A binder for this site on a DUF4431 domain-containing protein from a Deltaproteobacteria bacterium faces a mixed chemical problem. The target's strands expose aliphatic and aromatic side chains among charged and polar ones, so covering the nonpolar surface must not leave buried polar groups without partners.

The target sequence is: MKTLLALLALLTILPSAGHGQQQGWFHYDPSVSRIQGNLIQVTKYGKPTYGSEPETDEKVEVPILVLPTPIRVRTNPERRDALEPMTNVSFVQLIFPDDPAGNLKKYLDQTIVVSGTLALGRRGGHFTDVVMTVKVVNPTGKPL

The starting binder is a 112-residue nanobody: EVQLVESGGGLVQAGGSLRLSCVASGITLRDSPLAWYRQPPGNERDWVATITPKVTFYADSVKGRFTVSRDNAKNTLYLQMNSLEPEDTATYYCWDFNTDIWGQGTLVTVSS

Modelled complex:
């Protein structure tokens, strides 16, 4: 896949089959990342049992960005903490610090671009392995 | 309780077509976001496609070749797979976003 091989066969000696887009590494917080995908909203069971006893659990609406091509995420190389890298990320839950979920209704089932900081989904209320704390939503869905 | 049952897998030659089915019970497909996943032998499960009550989305690796549809009267989700390639060989699953319930899977083998 070096320069010479690209002249003969591409990075992808793979026949452009299936994964013809390049993927770079994204970095966890504090890096700001921009990702593009399809916005869906799913209903999950929240407190107190997170689905073990659904009749007693609250239902929570969770915005998830579905990425047409999976991304890879790792620790910022300048950070002292080594966080687990994630290499097959197709779903990113979006977290809005000030709860603008109502503002997303008009973008459901559409492609959007979001910018924010990525983190491992380790806490209660996190429903994907990687989550994004959103800073900016691009309402036009245009590529960056 | 939610149950999802896939069927329609089998052996097919490259360039061929196959149609998978996922029969649901305990949920209504019209109201539920569902996904197709696949697990190639020895690899992780990869997302293939999502259907919401309104629209469908596809992974770039299958866009243009695969189509999701549903029959609400039969509570059945379909995956039409065209122009199959050897790298499409996998066990195919349907999965319910809301409950995190998986089907048992159906094996698709694409031979050269």
């Amino acid at each position: 896949m070096k320069t010479l091989l690209a002249l003969l066969a591409l990075l992808t000696i793979l026949p452009s089959a299936g994964h013809g887009q390049q993927q770079g590494w994204f970095h966890y917080d504090p890096s700001v990342s921009r990702i593009q995908g399809n916005l869906i909203q799913v209903t999950k069971y929240g407190k107190p049992t997170y689905g073990s006893e659904p009749e007693t659990d609250e239902k929570v609406e969770v915005p998830i960005l579905v990425l047409p091509t999976p991304i890879r995420v790792r620790t910022n190389p300048e950070r002292r903490d080594a966080l687990e890298p994630m290499t097959n990320v197709s779903f990113v839950q979006l977290i809005f610090p000030d709860d603008p979920a109502g503002n997303l209704k008009k973008y459901l089932d559409q492609t959007i671009v979001v910018s924010g900081t990525l983190a491992l989904g380790r806490r209660g209320g996190h429903f994907t392995d990687v989550v994004m704390t959103v800073k900016v939503v691009n309402p036009t869905g245009k590529p960056l | 309780e939610v149950q999802l049952v896939e069927s329609g897998g089998g052996l097919v030659q490259a360039g061929g077509s196959l149609r998978l089915s996922c029969v649901a019970s305990g949920i209504t497909l019209r109201d539920s976001p569902l996904a197709w996943y696949r697990q190639p032998p020895g690899n992780e499960r990869d997302w293939v496609a999502t259907i919401t009550p309104k629209v469908t989305f596809y992974a770039d690796s299958v866009k243009g070749r695969f189509t999701v549809s549903r029959d609400n009267a039969k509570n059945t989700l379909y995956l039409q797979m065209n122009s199959l390639e050897p790298e499409d060989t996998a066990t195919y699953y349907c999965w319910d976003f809301n409950t995190d319930i998986w089907g048992q899977g159906t094996l698709v083998t694409v031979s050269s």

Every structure and binding outcome here is a prediction drawn from a modelled interface, not a measurement. Numbering is sequential along each chain and follows no antibody convention.

At the outset, binder F97 in CDR3 rests on target I40, V42 and F91, while binder F57 in CDR2 lies against target N38, I40 and D109. The binder's framework also takes part, with W47 covering target V66, P68 and F91. All substitutions are made in the binder.

## Round 1: F57H

The F57H variant is predicted to associate far less readily than the starting design, which is kept. Histidine is smaller and more polar than the phenylalanine that lay against target N38, I40 and D109, and may cover I40 poorly. The variant cannot be placed reliably, so its contacts are unknown.

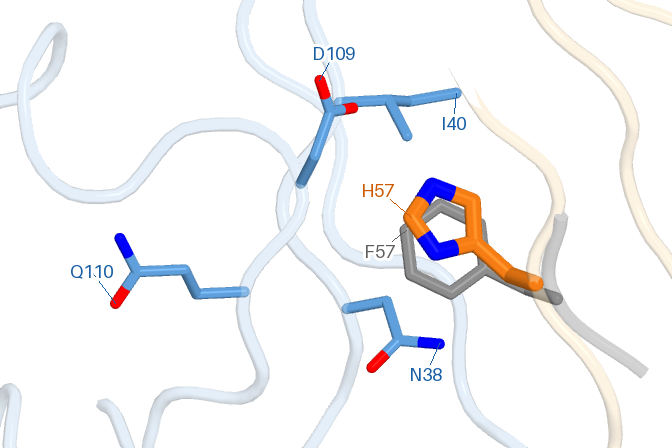
F57H near target N38, I40, D109 and Q110, with the old side chain gray, the new one orange and target residues blue. Each close-up shows one of several predicted models, with close polar atoms joined by dashes; only those that persist from model to model count as bonds in the text.

## Round 2: F57L and F97W

With F57L and F97W, predicted affinity rises, and both are carried forward. Binder L57 keeps target N38 but trades I40 and D109 for V66. Binder W97 retains the phenylalanine's contacts, including a backbone hydrogen bond to target K44, and also reaches target I64. Elsewhere, binder K54 meets target D109, and binder W47 leaves target P68. Better nonpolar packing is a plausible cause, though neither substitution is tested alone.

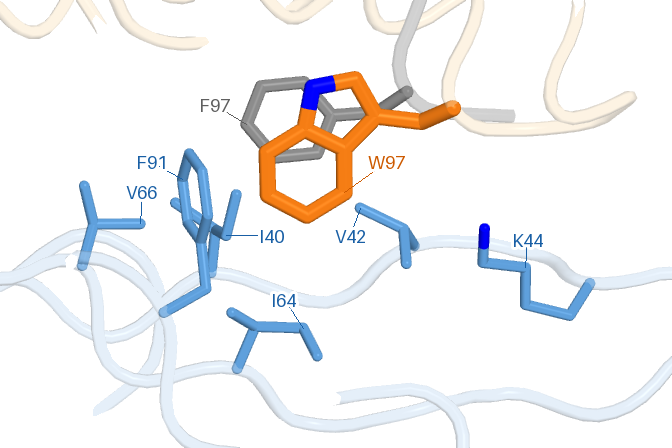
F97W among target I40, V42, K44, I64, V66 and F91.

## Round 3: T52K, L57M and Y58W

Once T52K, L57M and Y58W enter CDR2, binding is expected to decrease sharply, and all are discarded. The original residues touch target I40, target N38 and V66, and, faintly, target P68, respectively. No dependable binding geometry emerges for the variant. A charged lysine beside nonpolar I40 could be costly, but the effects cannot be separated.

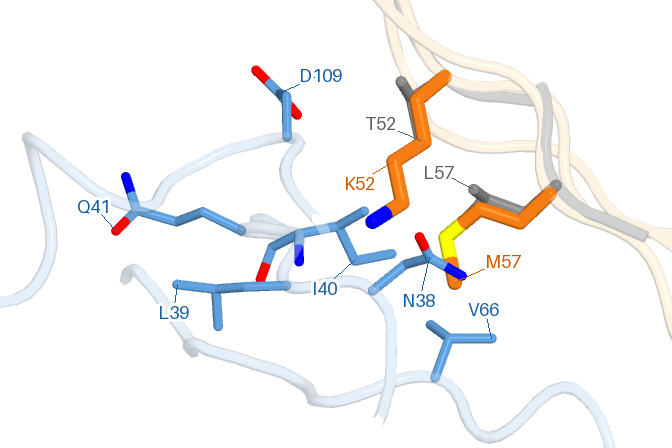
L57M and T52K, overlaid on the earlier design's pose, near target N38, I40, V66 and D109.

## Round 4: W97E

The takeaway for W97E is that predicted binding deteriorates greatly, so tryptophan stays. Glutamate preserves the backbone bond to target K44 and contact with V42 and F91, but gives up I40 and I64. Binder Y37 also loses target F91. A smaller, charged side chain probably makes a poor cover for this hydrophobic patch.

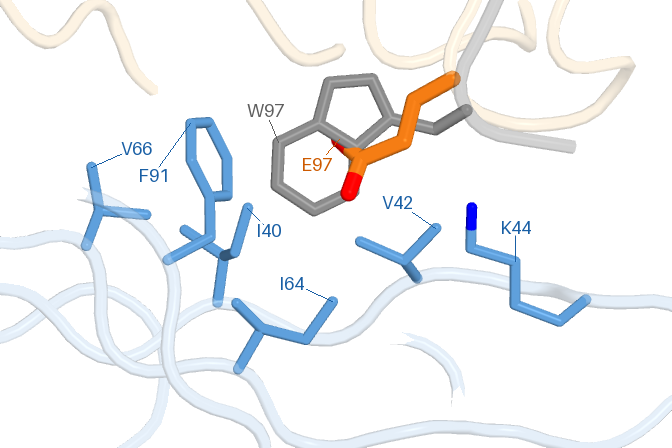
W97E among target I40, V42, K44, I64, V66 and F91.

## Round 5: Y58Q, W97F and N98Q

Per the model, Y58Q, W97F and N98Q together leave affinity about the same, and none is adopted. Binder position 58 still only grazes target P68. Binder F97 loses target I40, while binder Q98 turns a faint contact with target Y45 into packing and a hydrogen bond. The loss and gain may cancel.

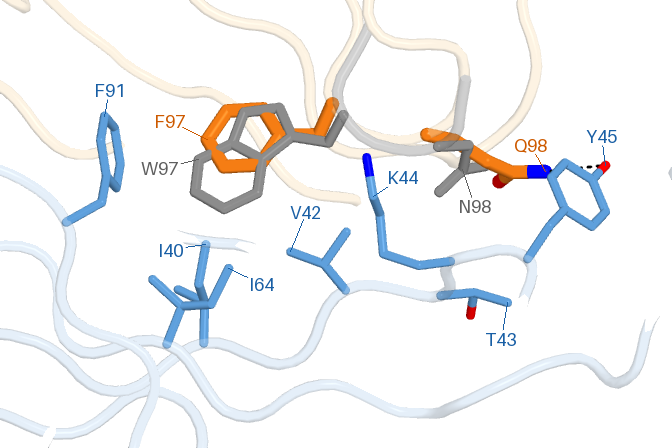
W97F and N98Q beside target I40, V42, Y45, I64 and F91.

## Round 6: S32R

The S32R variant is predicted to associate more readily and becomes the best design so far. Serine at this CDR1 position has no lasting target contact, and arginine merely brushes target Y45. The benefit may be indirect, since binder D100 gains a salt bridge with target K44 and binder V55 settles against target L144.

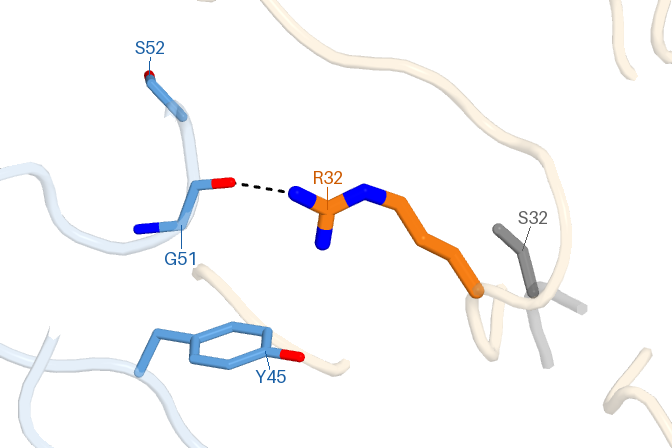
S32R near target Y45, G51 and S52.

## Round 7: L57F

With L57F, computed affinity falls steeply, so leucine is retained. Phenylalanine keeps target N38 but exchanges V66 for I40. Binder K54 loses target D109, and the salt bridge from binder D100 to target K44 disappears. This reversal isolates a preference for leucine in the present design, perhaps because its branched shape fits toward V66 better than a flat ring.

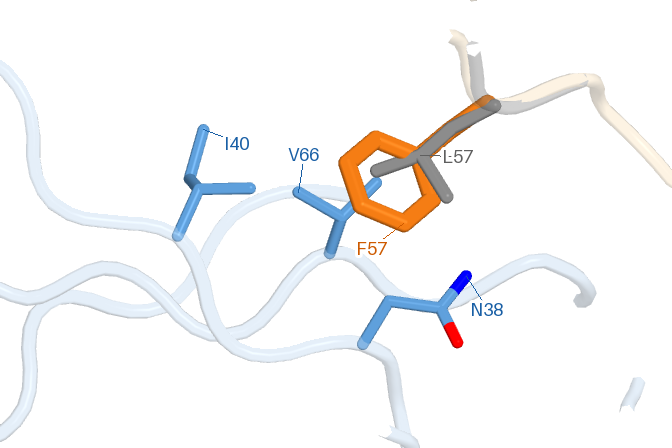
L57F beside target N38, I40 and V66.

## Round 8: I27F, K54R and L57Y

After I27F, K54R and L57Y, binding is expected to drop far below that of the best design so far, and the set is rejected. Beforehand, binder I27 has no stable contact, binder K54 rests on target D109, and binder L57 meets target N38 and V66. The variant's placement is uncertain. A ring at position 57 may again fit badly, although the other substitutions could contribute.

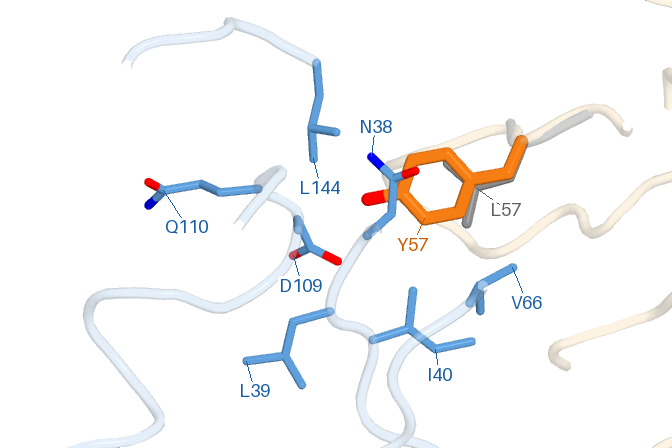
L57Y, overlaid on the earlier design's pose, near target N38, I40, V66 and D109.

## Round 9: Y58I

For Y58I, predicted binding holds steady, and tyrosine remains. Either side chain only skims target P68, which suggests that this CDR2 position contributes little.

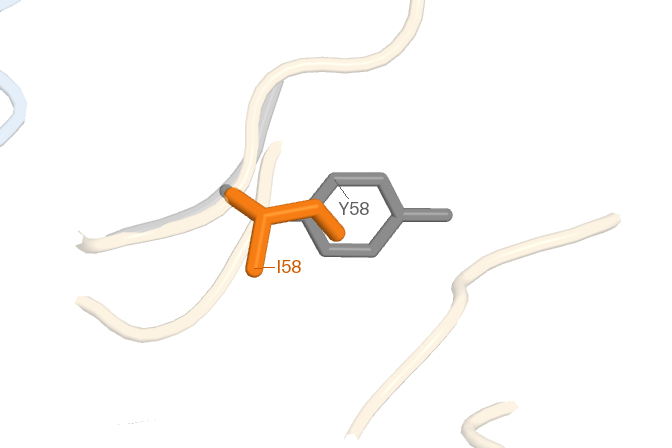
Y58I, with no target residue close enough to draw.

## Round 10: Y58R, T99D and D100T

According to the model, Y58R, T99D and D100T lower affinity, so they are dropped. Binder R58 stays marginal at target P68. In CDR3, packing of binder T99 on target G51 gives way to faint contact with Y50 and G51, and binder T100 cannot keep the salt bridge to target K44. Either loss could matter.

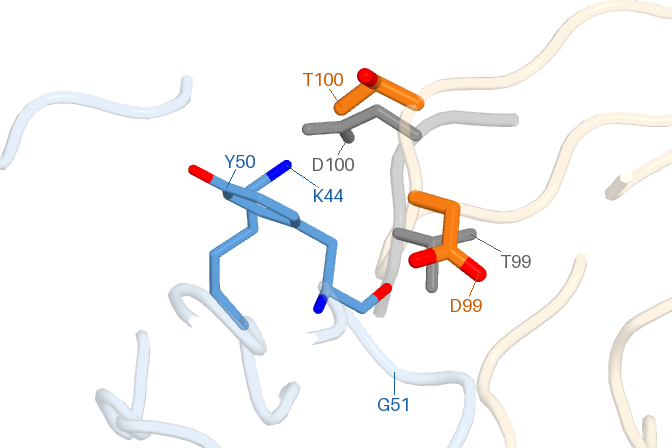
T99D and D100T near target K44, Y50 and G51.

## Round 11: G26A

The G26A variant is predicted to associate about as readily as the best design so far and is not kept. Neither residue at this CDR1 position makes a persistent target contact.

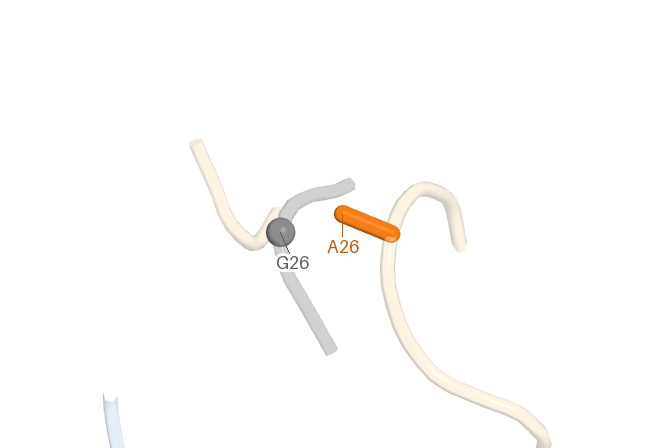
G26A, with no target residue near enough to show.

## Round 12: T50L, V55H and A59S

With T50L, V55H and A59S in CDR2, modelled affinity rises, giving a new best design so far. Binder H55 keeps valine's contacts with target D109 and L144, adding packing on I40 and a hydrogen bond to D109. Binder S59 bonds to the backbone of target P68, which alanine only grazed. Binder L50 lightly touches target V66 and F91 as well as I40.

Elsewhere, binder L57 gains target I40, and binder W97 gains packing on target K44 and a bond to the T43 backbone. Binder Y37, R45 and T52 lose contacts with target F91, N88 and I40, respectively. The new hydrogen bonds may outweigh these losses, but the credit belongs to the set.

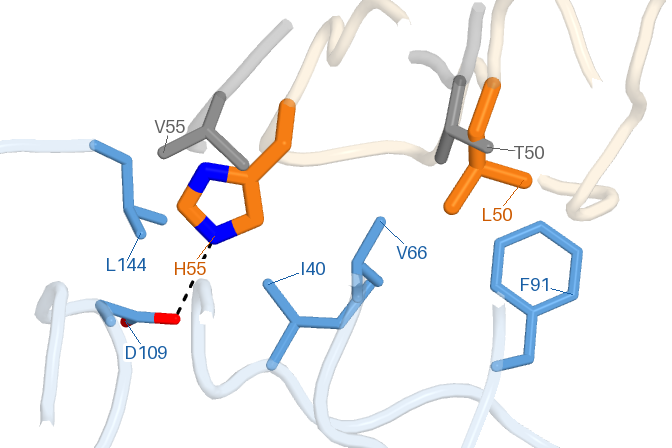
V55H and T50L among target I40, V66, F91, D109 and L144.

## Round 13: G26A

When G26A is made in this updated design, binding is expected to stay level, and glycine remains. Both residues just brush target S52, so the methyl group appears to add little.

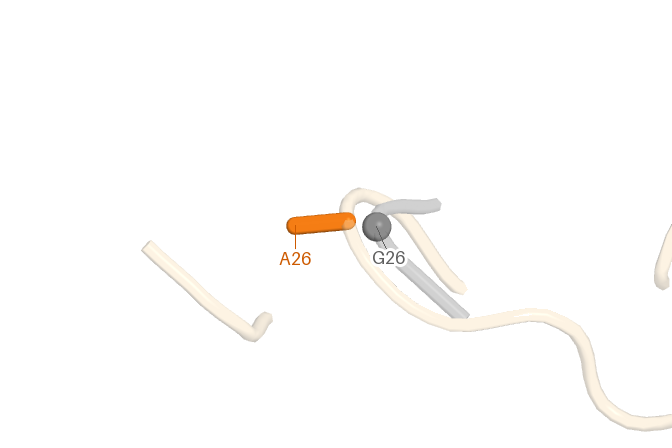
G26A, with no target residue within drawing range.

## Round 14: G26Y

The result for G26Y is that predicted binding holds steady, and it is not adopted. Tyrosine loses the faint contact with target S52 and finds no stable replacement, consistent with a peripheral position.

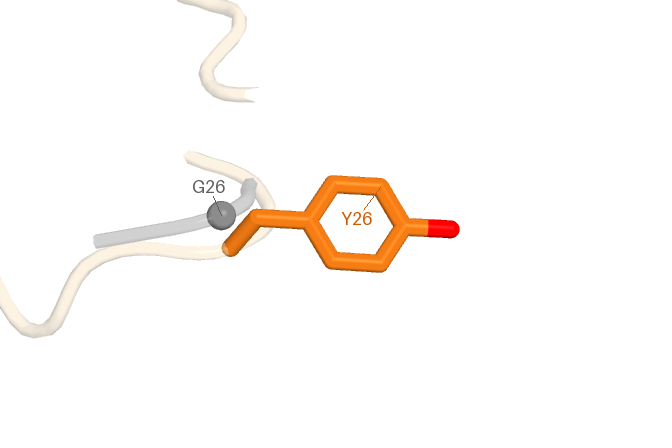
G26Y, with no target residue close enough to appear.

## Round 15: R32N, S59I and N98S

Per the model, R32N, S59I and N98S lower affinity and are set aside. Binder R32, by now bonded to the backbone of target G51, gives way to an asparagine that bonds to target Y45. Binder I59 lacks the hydroxyl for bonding to target P68, while binder S98, like asparagine, engages target T43 and Y45. Binder W97 loses its bond to target T43. These losses may outweigh a new salt bridge from binder R30 to target E55 and a hydrogen bond from binder E44 to target N88.

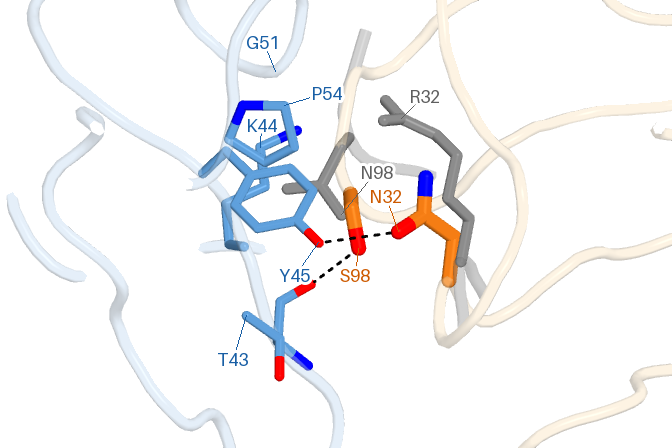
N98S and R32N near target T43, K44, Y45, G51 and P54.

## Round 16: S59N and W97S

The variant with S59N and W97S is predicted to associate less readily and is not retained. Binder N59 loses the bond to target P68, only skimming P68 and P70. Binder S97 keeps its backbone bond to target K44 but forfeits tryptophan's bond to T43 and its packing, which now spans V42, K44, V62, I64, F127 and T128. New packing of binder R32 on target G51 apparently cannot compensate.

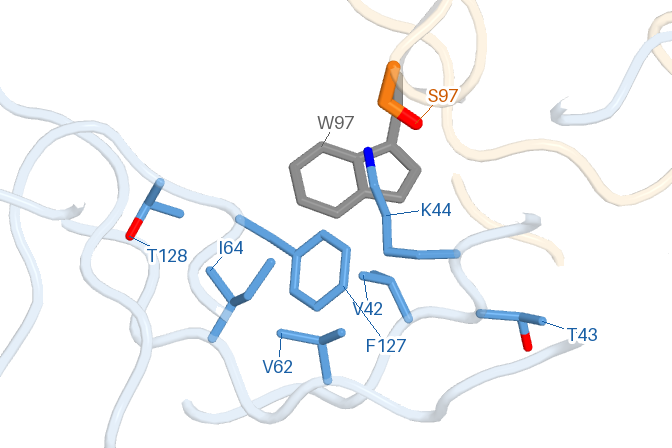
W97S among target V42, T43, K44, V62, I64, F127 and T128.

## What the target favors

The best design overall comes from round 12: EVQLVESGGGLVQAGGSLRLSCVASGITLRDRPLAWYRQPPGNERDWVALITPKHTLYSDSVKGRFTVSRDNAKNTLYLQMNSLEPEDTATYYCWDWNTDIWGQGTLVTVSS

It carries S32R, T50L, V55H, F57L, A59S and F97W. Its interface is modelled with confidence, and it is predicted to bind far better than the starting design.

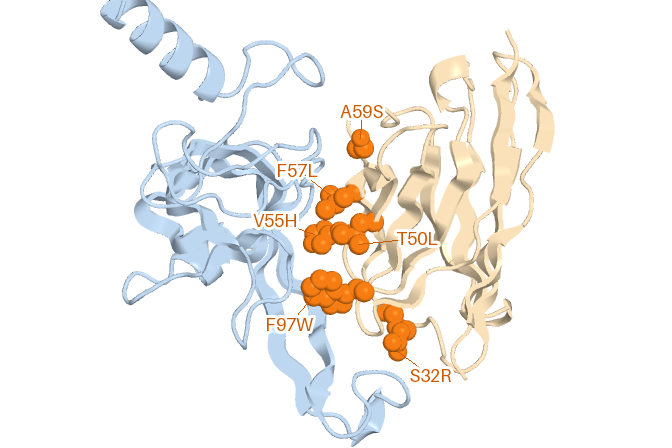
The final complex, with the target pale blue, the binder pale orange and side chains that differ from the start as orange spheres.

The predictions favor a large aromatic residue at binder position 97, over the target's hydrophobic patch around V42 and I64, and leucine at binder position 57, against target N38, I40 and V66. Around these, they favor hydrogen bonding from binder H55 to target D109 and from binder S59 to the target P68 backbone, although those substitutions improve the design only as a tested group with T50L. Arginine is preferred to serine at binder position 32.

The modelled interface also uses binder N98 along target T43 to Y45, binder W47 on target V66 and F91, and binder D60 at target P68 and T69, though W47 and D60 are never varied. Binder positions 26 and 58 offer no predicted gain with the residues tried. The predictions argue against rings at position 57, a charged or very small residue at 97, and combinations that strip the polar contacts at 59 or 100.